# Sequential substitutions in an 82-residue minibinder against an unannotated bacterial protein

The target was an unannotated protein from Bacteria, and the sequence used may be only one domain of it.

Target sequence: MSSDYNIIKLHEGKVVDDEAISLMQLSRICHLPPAFVVELVDEGILEPDGESASNWRFSFSVVERVKTVARFQHDLDVNLAGAALALELLDRIETLRAQLKQQ

Starting binder sequence: MPEYLELSERQQKVLDEYKANPDKYTLEEVKEKLKKINEEVLEKYEVKSERALRIMARLDEFYIEMAEEYSEEYRAEKAARQ

Computed backbone of the complex, before any changes:
Amino acid sequence: MSSDYNIIKLHEGKVVDDEAISLMQLSRICHLPPAFVVELVDEGILEPDGESASNWRFSFSVVERVKTVARFQHDLDVNLAGAALALELLDRIETLRAQLKQQ
Amino acid sequence: MPEYLELSERQQKVLDEYKANPDKYTLEEVKEKLKKINEEVLEKYEVKSERALRIMARLDEFYIEMAEEYSEEYRAEKAARQ
Repeated sequence: MSSDYNIIKLHEGKVVDDEAISLMQLSRICHLPPAFVVELVDEGILEPDGESASNWRFSFSVVERVKTVARFQHDLDVNLAGAALALELLDRIETLRAQLKQQ
Repeated sequence: MPEYLELSERQQKVLDEYKANPDKYTLEEVKEKLKKINEEVLEKYEVKSERALRIMARLDEFYIEMAEEYSEEYRAEKAARQ
């Protein structure tokens, strides 16, 4: 049934089902060390479900957010707190742009 | 940060070696290696910040649980073959 279908998709390693992804999967998708992902959670940039790192479940949608933060640190030479602030400001800008577009 | 990168790289090597040779090591030996690596990195980089300690503890917990999960899977698979 659907569980068999999901097992087949997970076995291929490339197909992402509707469920969230693990820390290791996110690390591999983004080509970043697990330590970086842990830093993002500690800083509050990512808010996975689960209490421990082995049980964390991330929405697949966070992949672009992770890549953006990594780019900010590289391009702007800022610490993670600075990258988090930059990300929040960009989120705010997009919200305002969307509001203006609907006028 | 170099301390987190070194820590996670060394932890991953321990896990990879365990998975490659599951009968060579007990789970407790693997856990002790992981604990020792954490202690060595803490000392090498003189880690003092509460934030850094928290992140390193999360990494240690993660790799210990990965090793525990692998150990359970290996023992179950081995028992199923007998």

The structures and the binding outcomes below were all computed, each outcome resting on how favorable a modelled interface looked, and none was measured.

1. I55N and E61D / the target: unfavorable, by prediction. The mutant ranked below the starting design, which remained the reference. Both positions lie in the binder's third helix. Neither the reference nor the mutant had a pose the model could settle on, so no contacts could be compared. I55N replaced a greasy side chain with a polar one, and E61D kept the negative charge on a shorter side chain. The loss of hydrophobic surface at 55 may have contributed, but the two substitutions were not separated.

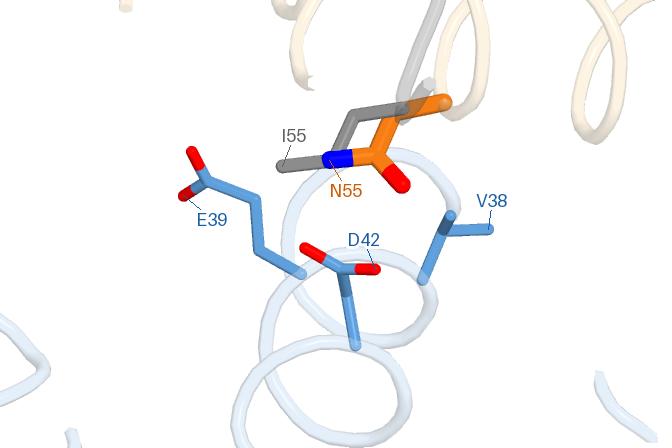
Close-up of I55N, with the old side chain in gray, the new one in orange and target residues V38, E39 and D42 in blue. In every panel, a dashed line is a polar contact in that particular model; the text follows the consensus of the predictions, so the two can differ.

2. Consider L59F with E65S, which was predicted to worsen binding. The reference was unchanged. Both residues sit in helix 3 of the binder, and again neither version gave a trustworthy pose. L59F exchanged a compact aliphatic side chain for a larger, flat aromatic one, while E65S removed a negative charge and shortened the side chain. Either change could have been responsible, and the model offered no contacts by which to choose between them.

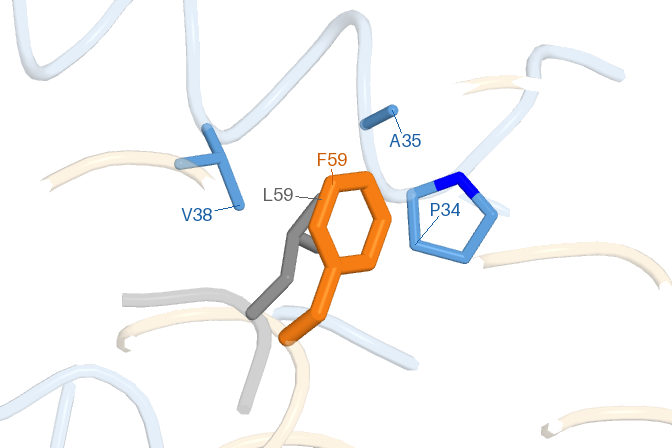
Close-up of L59F, with target residues P34, A35 and V38 drawn.

3. In the presence of R51L, binding to the target appeared diminished in the prediction, and the reference stood. R51 is a helix 3 residue of the binder. The substitution removed its positive charge and left a shorter, hydrophobic side chain. No reliable contacts were available before or after. As an inference, the lost charge may have mattered, since arginine can pair with acidic residues and leucine cannot.

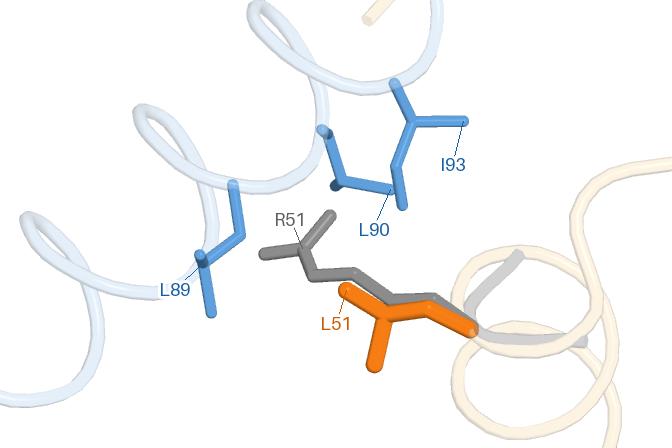
Close-up of R51L, with the old binder laid onto the new pose and target residues L89, L90 and I93 drawn.

4. With R51D and F62M, this binder was predicted to grip the target worse, so the reference was kept. Both substitutions fell in helix 3. R51D went further than the preceding mutant by reversing the charge, and F62M replaced an aromatic ring with a flexible, still hydrophobic chain. The result was consistent with a need for positive charge at 51, but F62M was present too, and the uncertain poses could not apportion the effect.

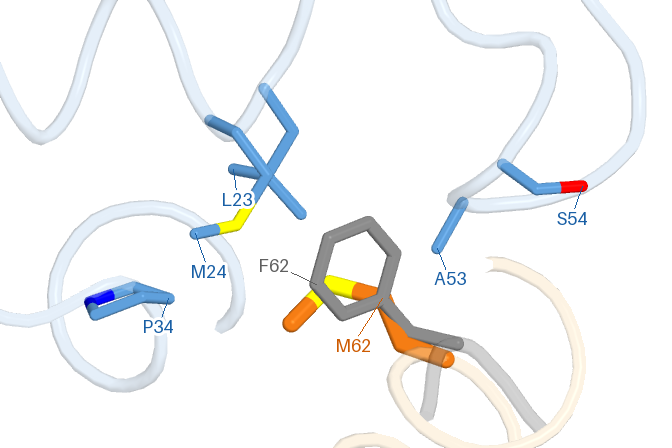
Close-up of F62M, with target residues L23, M24, P34, A53 and S54 drawn.

5. Flagging Y4N and R54E: probably looser than the reference, according to the model, and not carried forward. Y4 lies in the binder's first helix and R54 in its third. Y4N removed an aromatic ring and left a small polar side chain, and R54E turned a positive charge into a negative one. With no firm pose on either side of the comparison, the loss could not be assigned to one position.

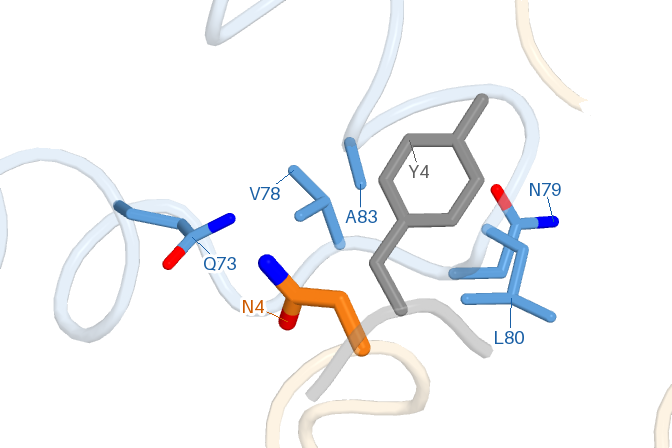
Close-up of Y4N, with the old binder laid onto the new pose and target residues Q73, V78, N79, L80 and A83 drawn.

6. The predicted grip of the I55L variant on the target loosened, and the reference was retained. This was a conservative substitution in helix 3: isoleucine and leucine have the same number of atoms and similar hydrophobicity, differing in where the side chain branches. Shape might therefore have mattered at 55, but neither model was certain enough to show contacts, and the cause remained open.

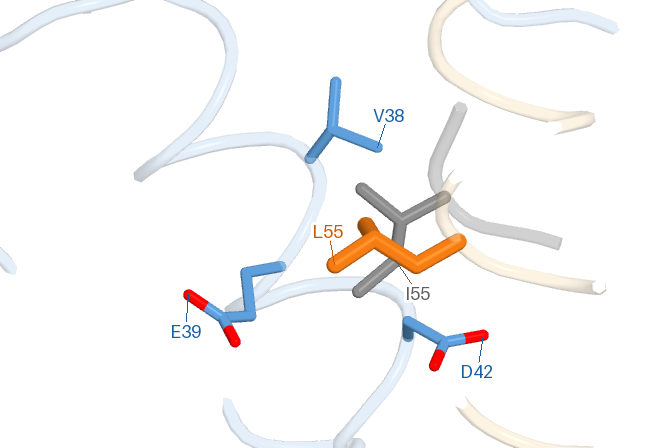
Close-up of I55L, with target residues V38, E39 and D42 drawn.

7. R54E / the target: unfavorable in the prediction, with the reference unchanged. Here the helix 3 charge reversal was tried without the helix 1 substitution that had accompanied it earlier. It ranked worse by itself, so it was enough to cost predicted binding. A negative charge at 54 may have been repelled by acidic residues on the target, although no dependable contact was modelled to confirm this.

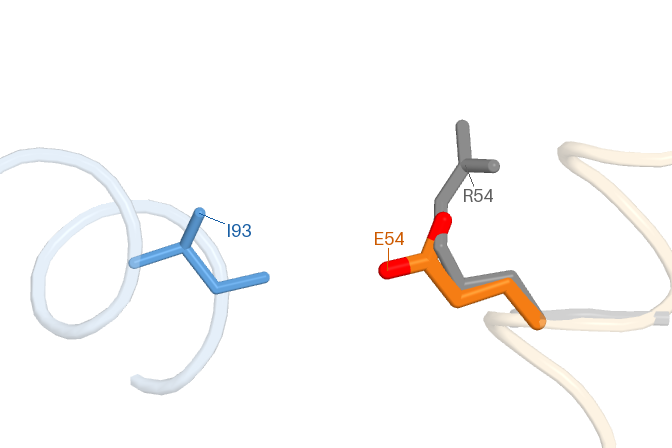
Close-up of R54E, with the old binder laid onto the new pose and target residue I93 drawn.

8. Consider R51I, which was also predicted to worsen binding; the reference was kept. Like leucine at the same helix 3 position, isoleucine supplied hydrophobic surface but no charge. With leucine, aspartate and isoleucine all tried at 51, every mutant lacking the arginine had ranked lower. That pattern favored the positive charge, though aspartate had been tested only alongside another substitution and no settled contacts were available.

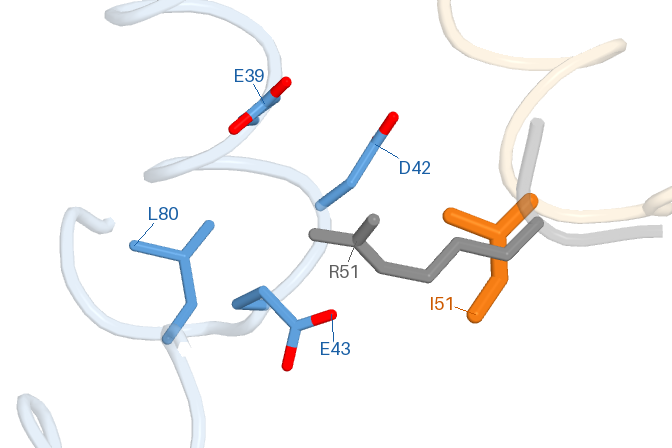
Close-up of R51I, with target residues E39, D42, E43 and L80 drawn.

9. In the presence of Y4W and L59A, binding appeared diminished by the model's estimate, and the reference did not change. Y4W, in helix 1, enlarged one aromatic side chain into another. L59A, in helix 3, cut a leucine down to a single methyl group. The trimmed hydrophobic surface at 59 was a reasonable suspect, but this mutant alone could not show whether the tryptophan helped, hurt or did nothing.

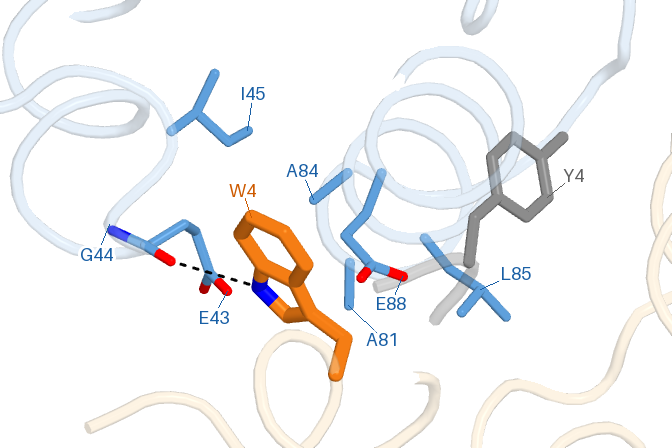
Close-up of Y4W, with the old binder laid onto the new pose and target residues E43, G44, I45, A81, A84, L85 and E88 drawn.

10. With I55N and L59Y, this binder was expected to grip the target worse, and the reference held. The two residues are one turn apart in helix 3. I55N again swapped a hydrophobic side chain for a polar one, and L59Y introduced a larger aromatic side chain with a hydroxyl group. Reduced greasy character at 55 may have contributed, but the pair was tested together and no firm contacts distinguished the two.

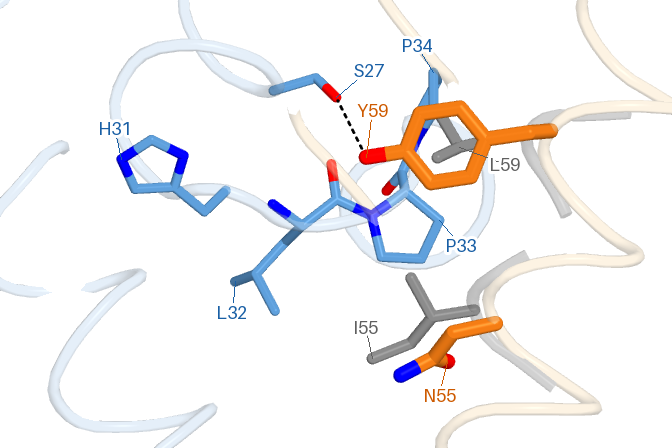
Close-up of L59Y and I55N, with the old binder laid onto the new pose and target residues S27, H31, L32, P33 and P34 drawn.

11. Flagging F62H and E65L: probably looser than the reference, as modelled, and set aside. Both lie in helix 3. F62H kept a ring but made it smaller and more polar, whereas E65L exchanged a negative charge for a hydrophobic side chain. The substitutions thus moved polarity in opposite directions at neighboring parts of the helix, and with the poses unresolved their effects could not be told apart.

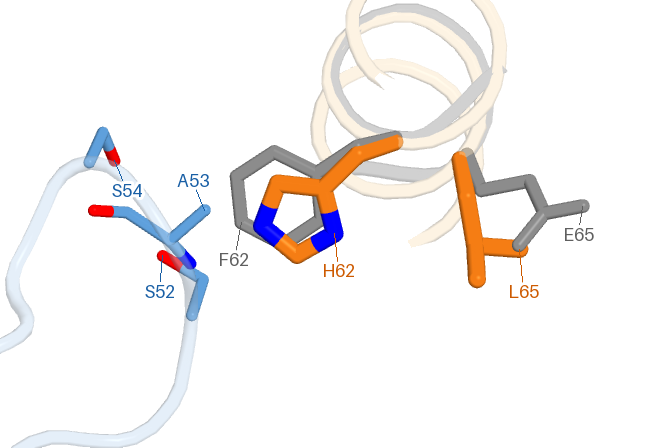
Close-up of F62H and E65L, with the old binder laid onto the new pose and target residues S52, A53 and S54 drawn.

12. The grip of the I55K and F62I variant on the target was predicted to loosen, leaving the reference in place. In helix 3, I55K put a positive charge where a hydrophobic side chain had been, and F62I kept hydrophobicity while losing the aromatic ring. Burying a charge is generally costly, which could explain some of the decline, but neither substitution was isolated and the model gave no stable contacts.

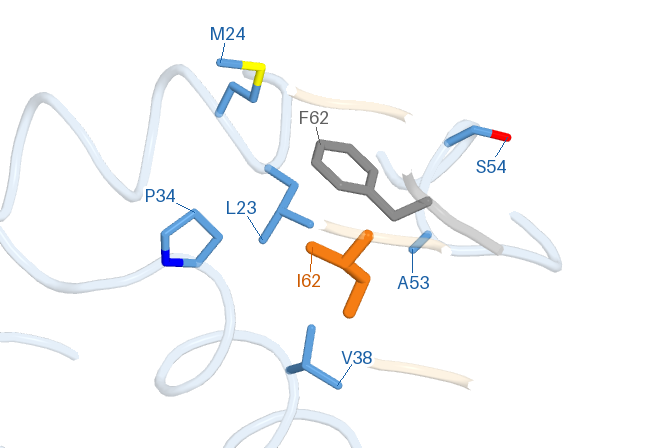
Close-up of F62I, with target residues L23, M24, P34, V38, A53 and S54 drawn.

13. E46K and A52G / the target: unfavorable, again by prediction, and the reference was retained. E46 sits in a loop of the binder, where lysine reversed its charge. A52 sits in helix 3, where glycine removed the methyl side chain. Glycine generally makes helices more flexible, so A52G may have weakened the binder's own framework, but contacts did not explain the result and the pair was not split.

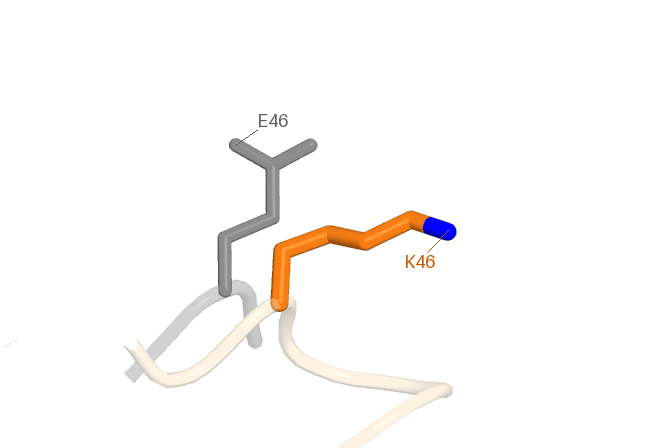
Close-up of E46K, with no target residue close enough to be drawn.

14. Consider F62H, which by itself was predicted to worsen binding; the reference stayed as it was. This repeated the histidine substitution in helix 3 without any change at 65. The decline therefore did not require E65L. Histidine is smaller and more polar than phenylalanine, so a loss of hydrophobic aromatic surface was a plausible cause, although neither pose was firm enough to show it.

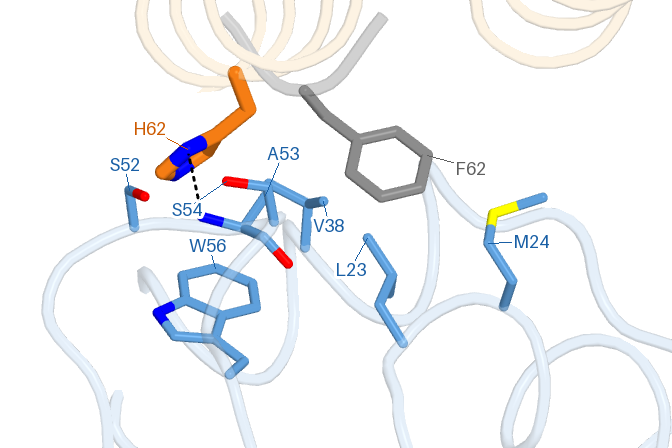
Close-up of F62H, with target residues L23, M24, V38, S52, A53, S54 and W56 drawn.

15. In the presence of Y4W, binding to the target appeared greatly enhanced in the prediction, and this mutant became the new reference. The model now settled on a pose. In it, W4 on binder helix 1 packed against target E39 and formed a hydrogen bond with it. Tryptophan's larger aromatic surface, together with its ability to hydrogen-bond, plausibly suited this spot. Because Y4W had ranked worse when paired with L59A, the leucine at 59 appeared to matter to any benefit from the tryptophan.

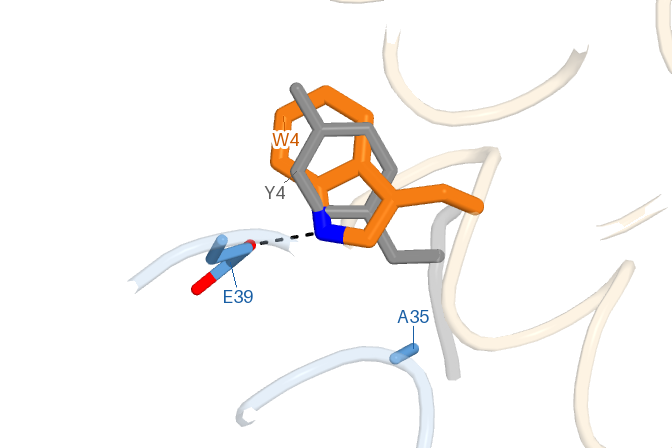
Close-up of Y4W, with target residues A35 and E39 drawn.

16. With Q12V, this binder was predicted to grip the target far worse, and the Y4W design remained the reference. Q12, in helix 1, had made only slight contact with target residues M24 and P34. Valine replaced its polar side chain with a shorter, hydrophobic one, and the model lost its settled pose. Contacts that small did not account for so large a decline, so its cause was left unresolved.

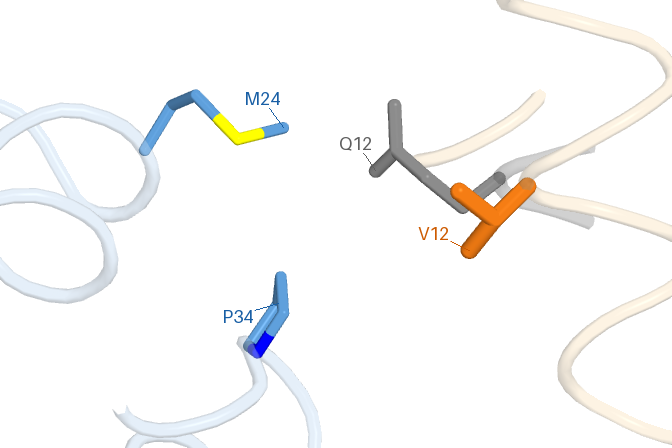
Close-up of Q12V, with the variant laid onto the earlier design's pose and target residues M24 and P34 drawn.

17. Flagging W4K and E65T: probably much looser than the reference, by the model's reckoning, and rejected. In the reference, W4 packed on and hydrogen-bonded to target E39, while E65 in helix 3 did the same with target S54. The double mutant had no dependable pose in which either set of contacts survived. Lysine could in principle attract E39 by charge but lacks an aromatic surface, which may have been the greater loss. The share due to E65T was unknown.

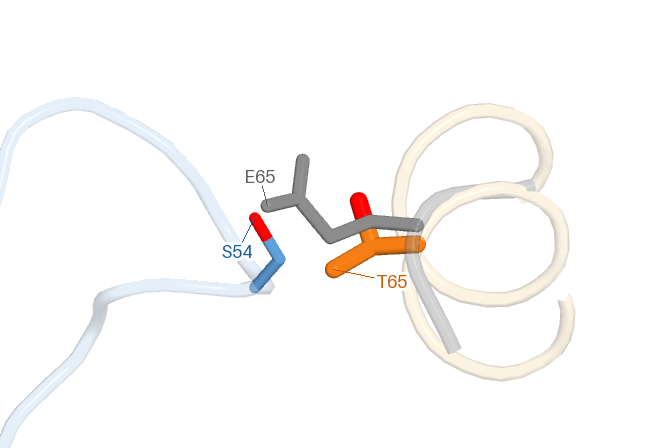
Close-up of E65T, with the variant laid onto the earlier design's pose and target residue S54 drawn.

18. The grip of the L5Y and S8N variant on the target was predicted to tighten greatly, and it replaced the Y4W design as the reference. Both substitutions were in helix 1. L5 had packed only on target P33; Y5 packed on P33, A35, F36 and E39 and hydrogen-bonded to E39. S8 had made slight contact with P34 and A35; N8 packed on both, and its side chain hydrogen-bonded to the backbone of A35. Elsewhere, E61 gained a hydrogen bond to S54, and F62 gained packing on P34. Larger side chains with polar groups plausibly suited this mixed surface, but the contributions of the two substitutions were not separated.

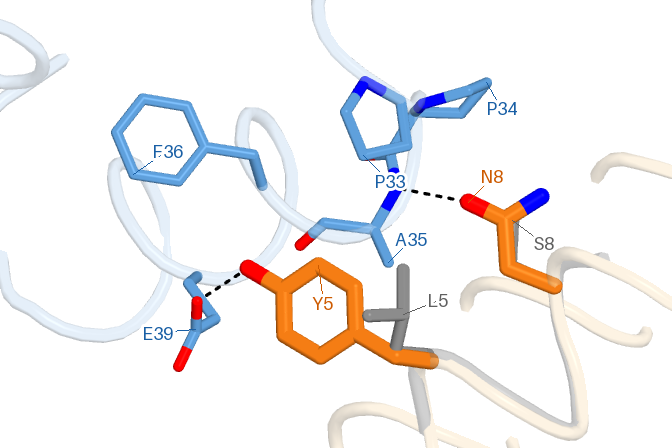
Close-up of L5Y and S8N, with target residues P33, P34, A35, F36 and E39 drawn.

19. M66E / the target: strongly unfavorable in the prediction, so the reference was unchanged. M66, in helix 3, had no consistent contact with the target. Glutamate replaced its hydrophobic side chain with a negatively charged one, and the confident pose disappeared. The listed contacts did not explain the size of the loss. The new charge may have been poorly tolerated there, but whether the problem lay at the interface or within the binder was unclear.

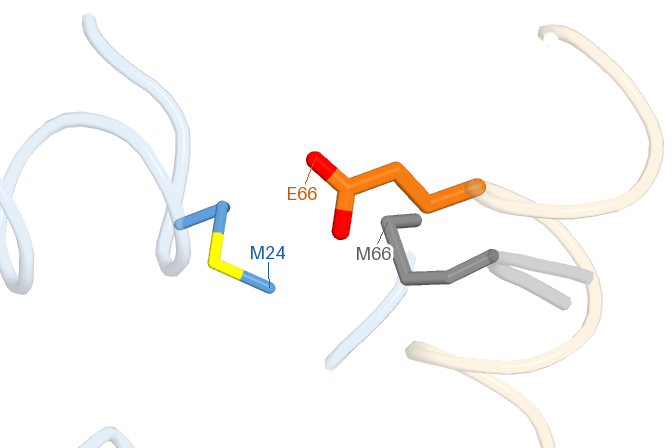
Close-up of M66E, with the variant laid onto the earlier design's pose and target residue M24 drawn.

The overall best design carried Y4W, L5Y and S8N, and was predicted to bind far better than the starting design.

Final binder sequence: MPEWYELNERQQKVLDEYKANPDKYTLEEVKEKLKKINEEVLEKYEVKSERALRIMARLDEFYIEMAEEYSEEYRAEKAARQ

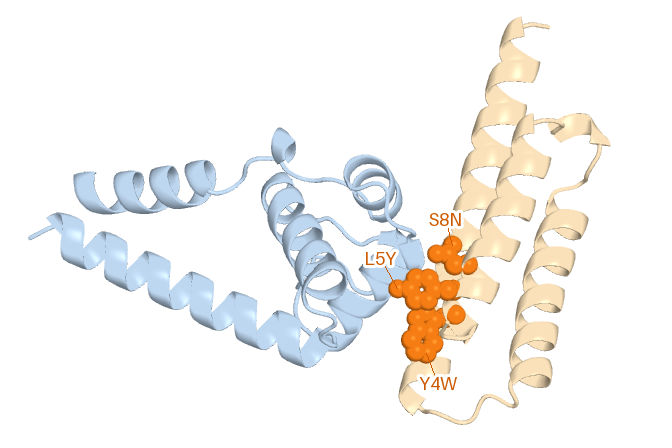
The whole final complex, with the target in pale blue, the binder in pale orange and the side chains that differ from the start shown as orange spheres.

## What this target wants from a binder

The predictions favored a binder that presents two helices. On helix 1, position 4 favored tryptophan against target E39. Tyrosine at 5 and asparagine at 8 were favored as a pair, combining packing around P33 to F36 with hydrogen bonds to E39 and the backbone of A35.

On helix 3, arginines at 51 and 54 formed modelled salt bridges with the acidic patch of D42 and, for R51, also E39 and E43. Uncharged or acidic replacements at 51 and glutamate at 54 were disfavored. I55 and L59 packed around V38, with I55 also touching D42 and L59 also touching P34 and A35. No replacement tried at either position ranked better, though only I55L was tested alone. R58 packed on V38 and W56 but was never varied. F62 filled a largely hydrophobic area formed by L23, M24, P34, A53 and S54, and histidine alone was unfavorable there; methionine and isoleucine also lost, but in company. Nearby, E61 hydrogen-bonded to S54 and the backbone of A53, and E65 packed on S54; changes at both were tested only in combination.

The predictions therefore favor keeping the aromatic and polar groups of helix 1, the positive charges facing the acidic patch, and the hydrophobic stripe of helix 3. They advise against removing or reversing those charges, or making position 62 more polar. They also urge caution at Q12 and M66, where single substitutions were costly for reasons the contacts did not reveal.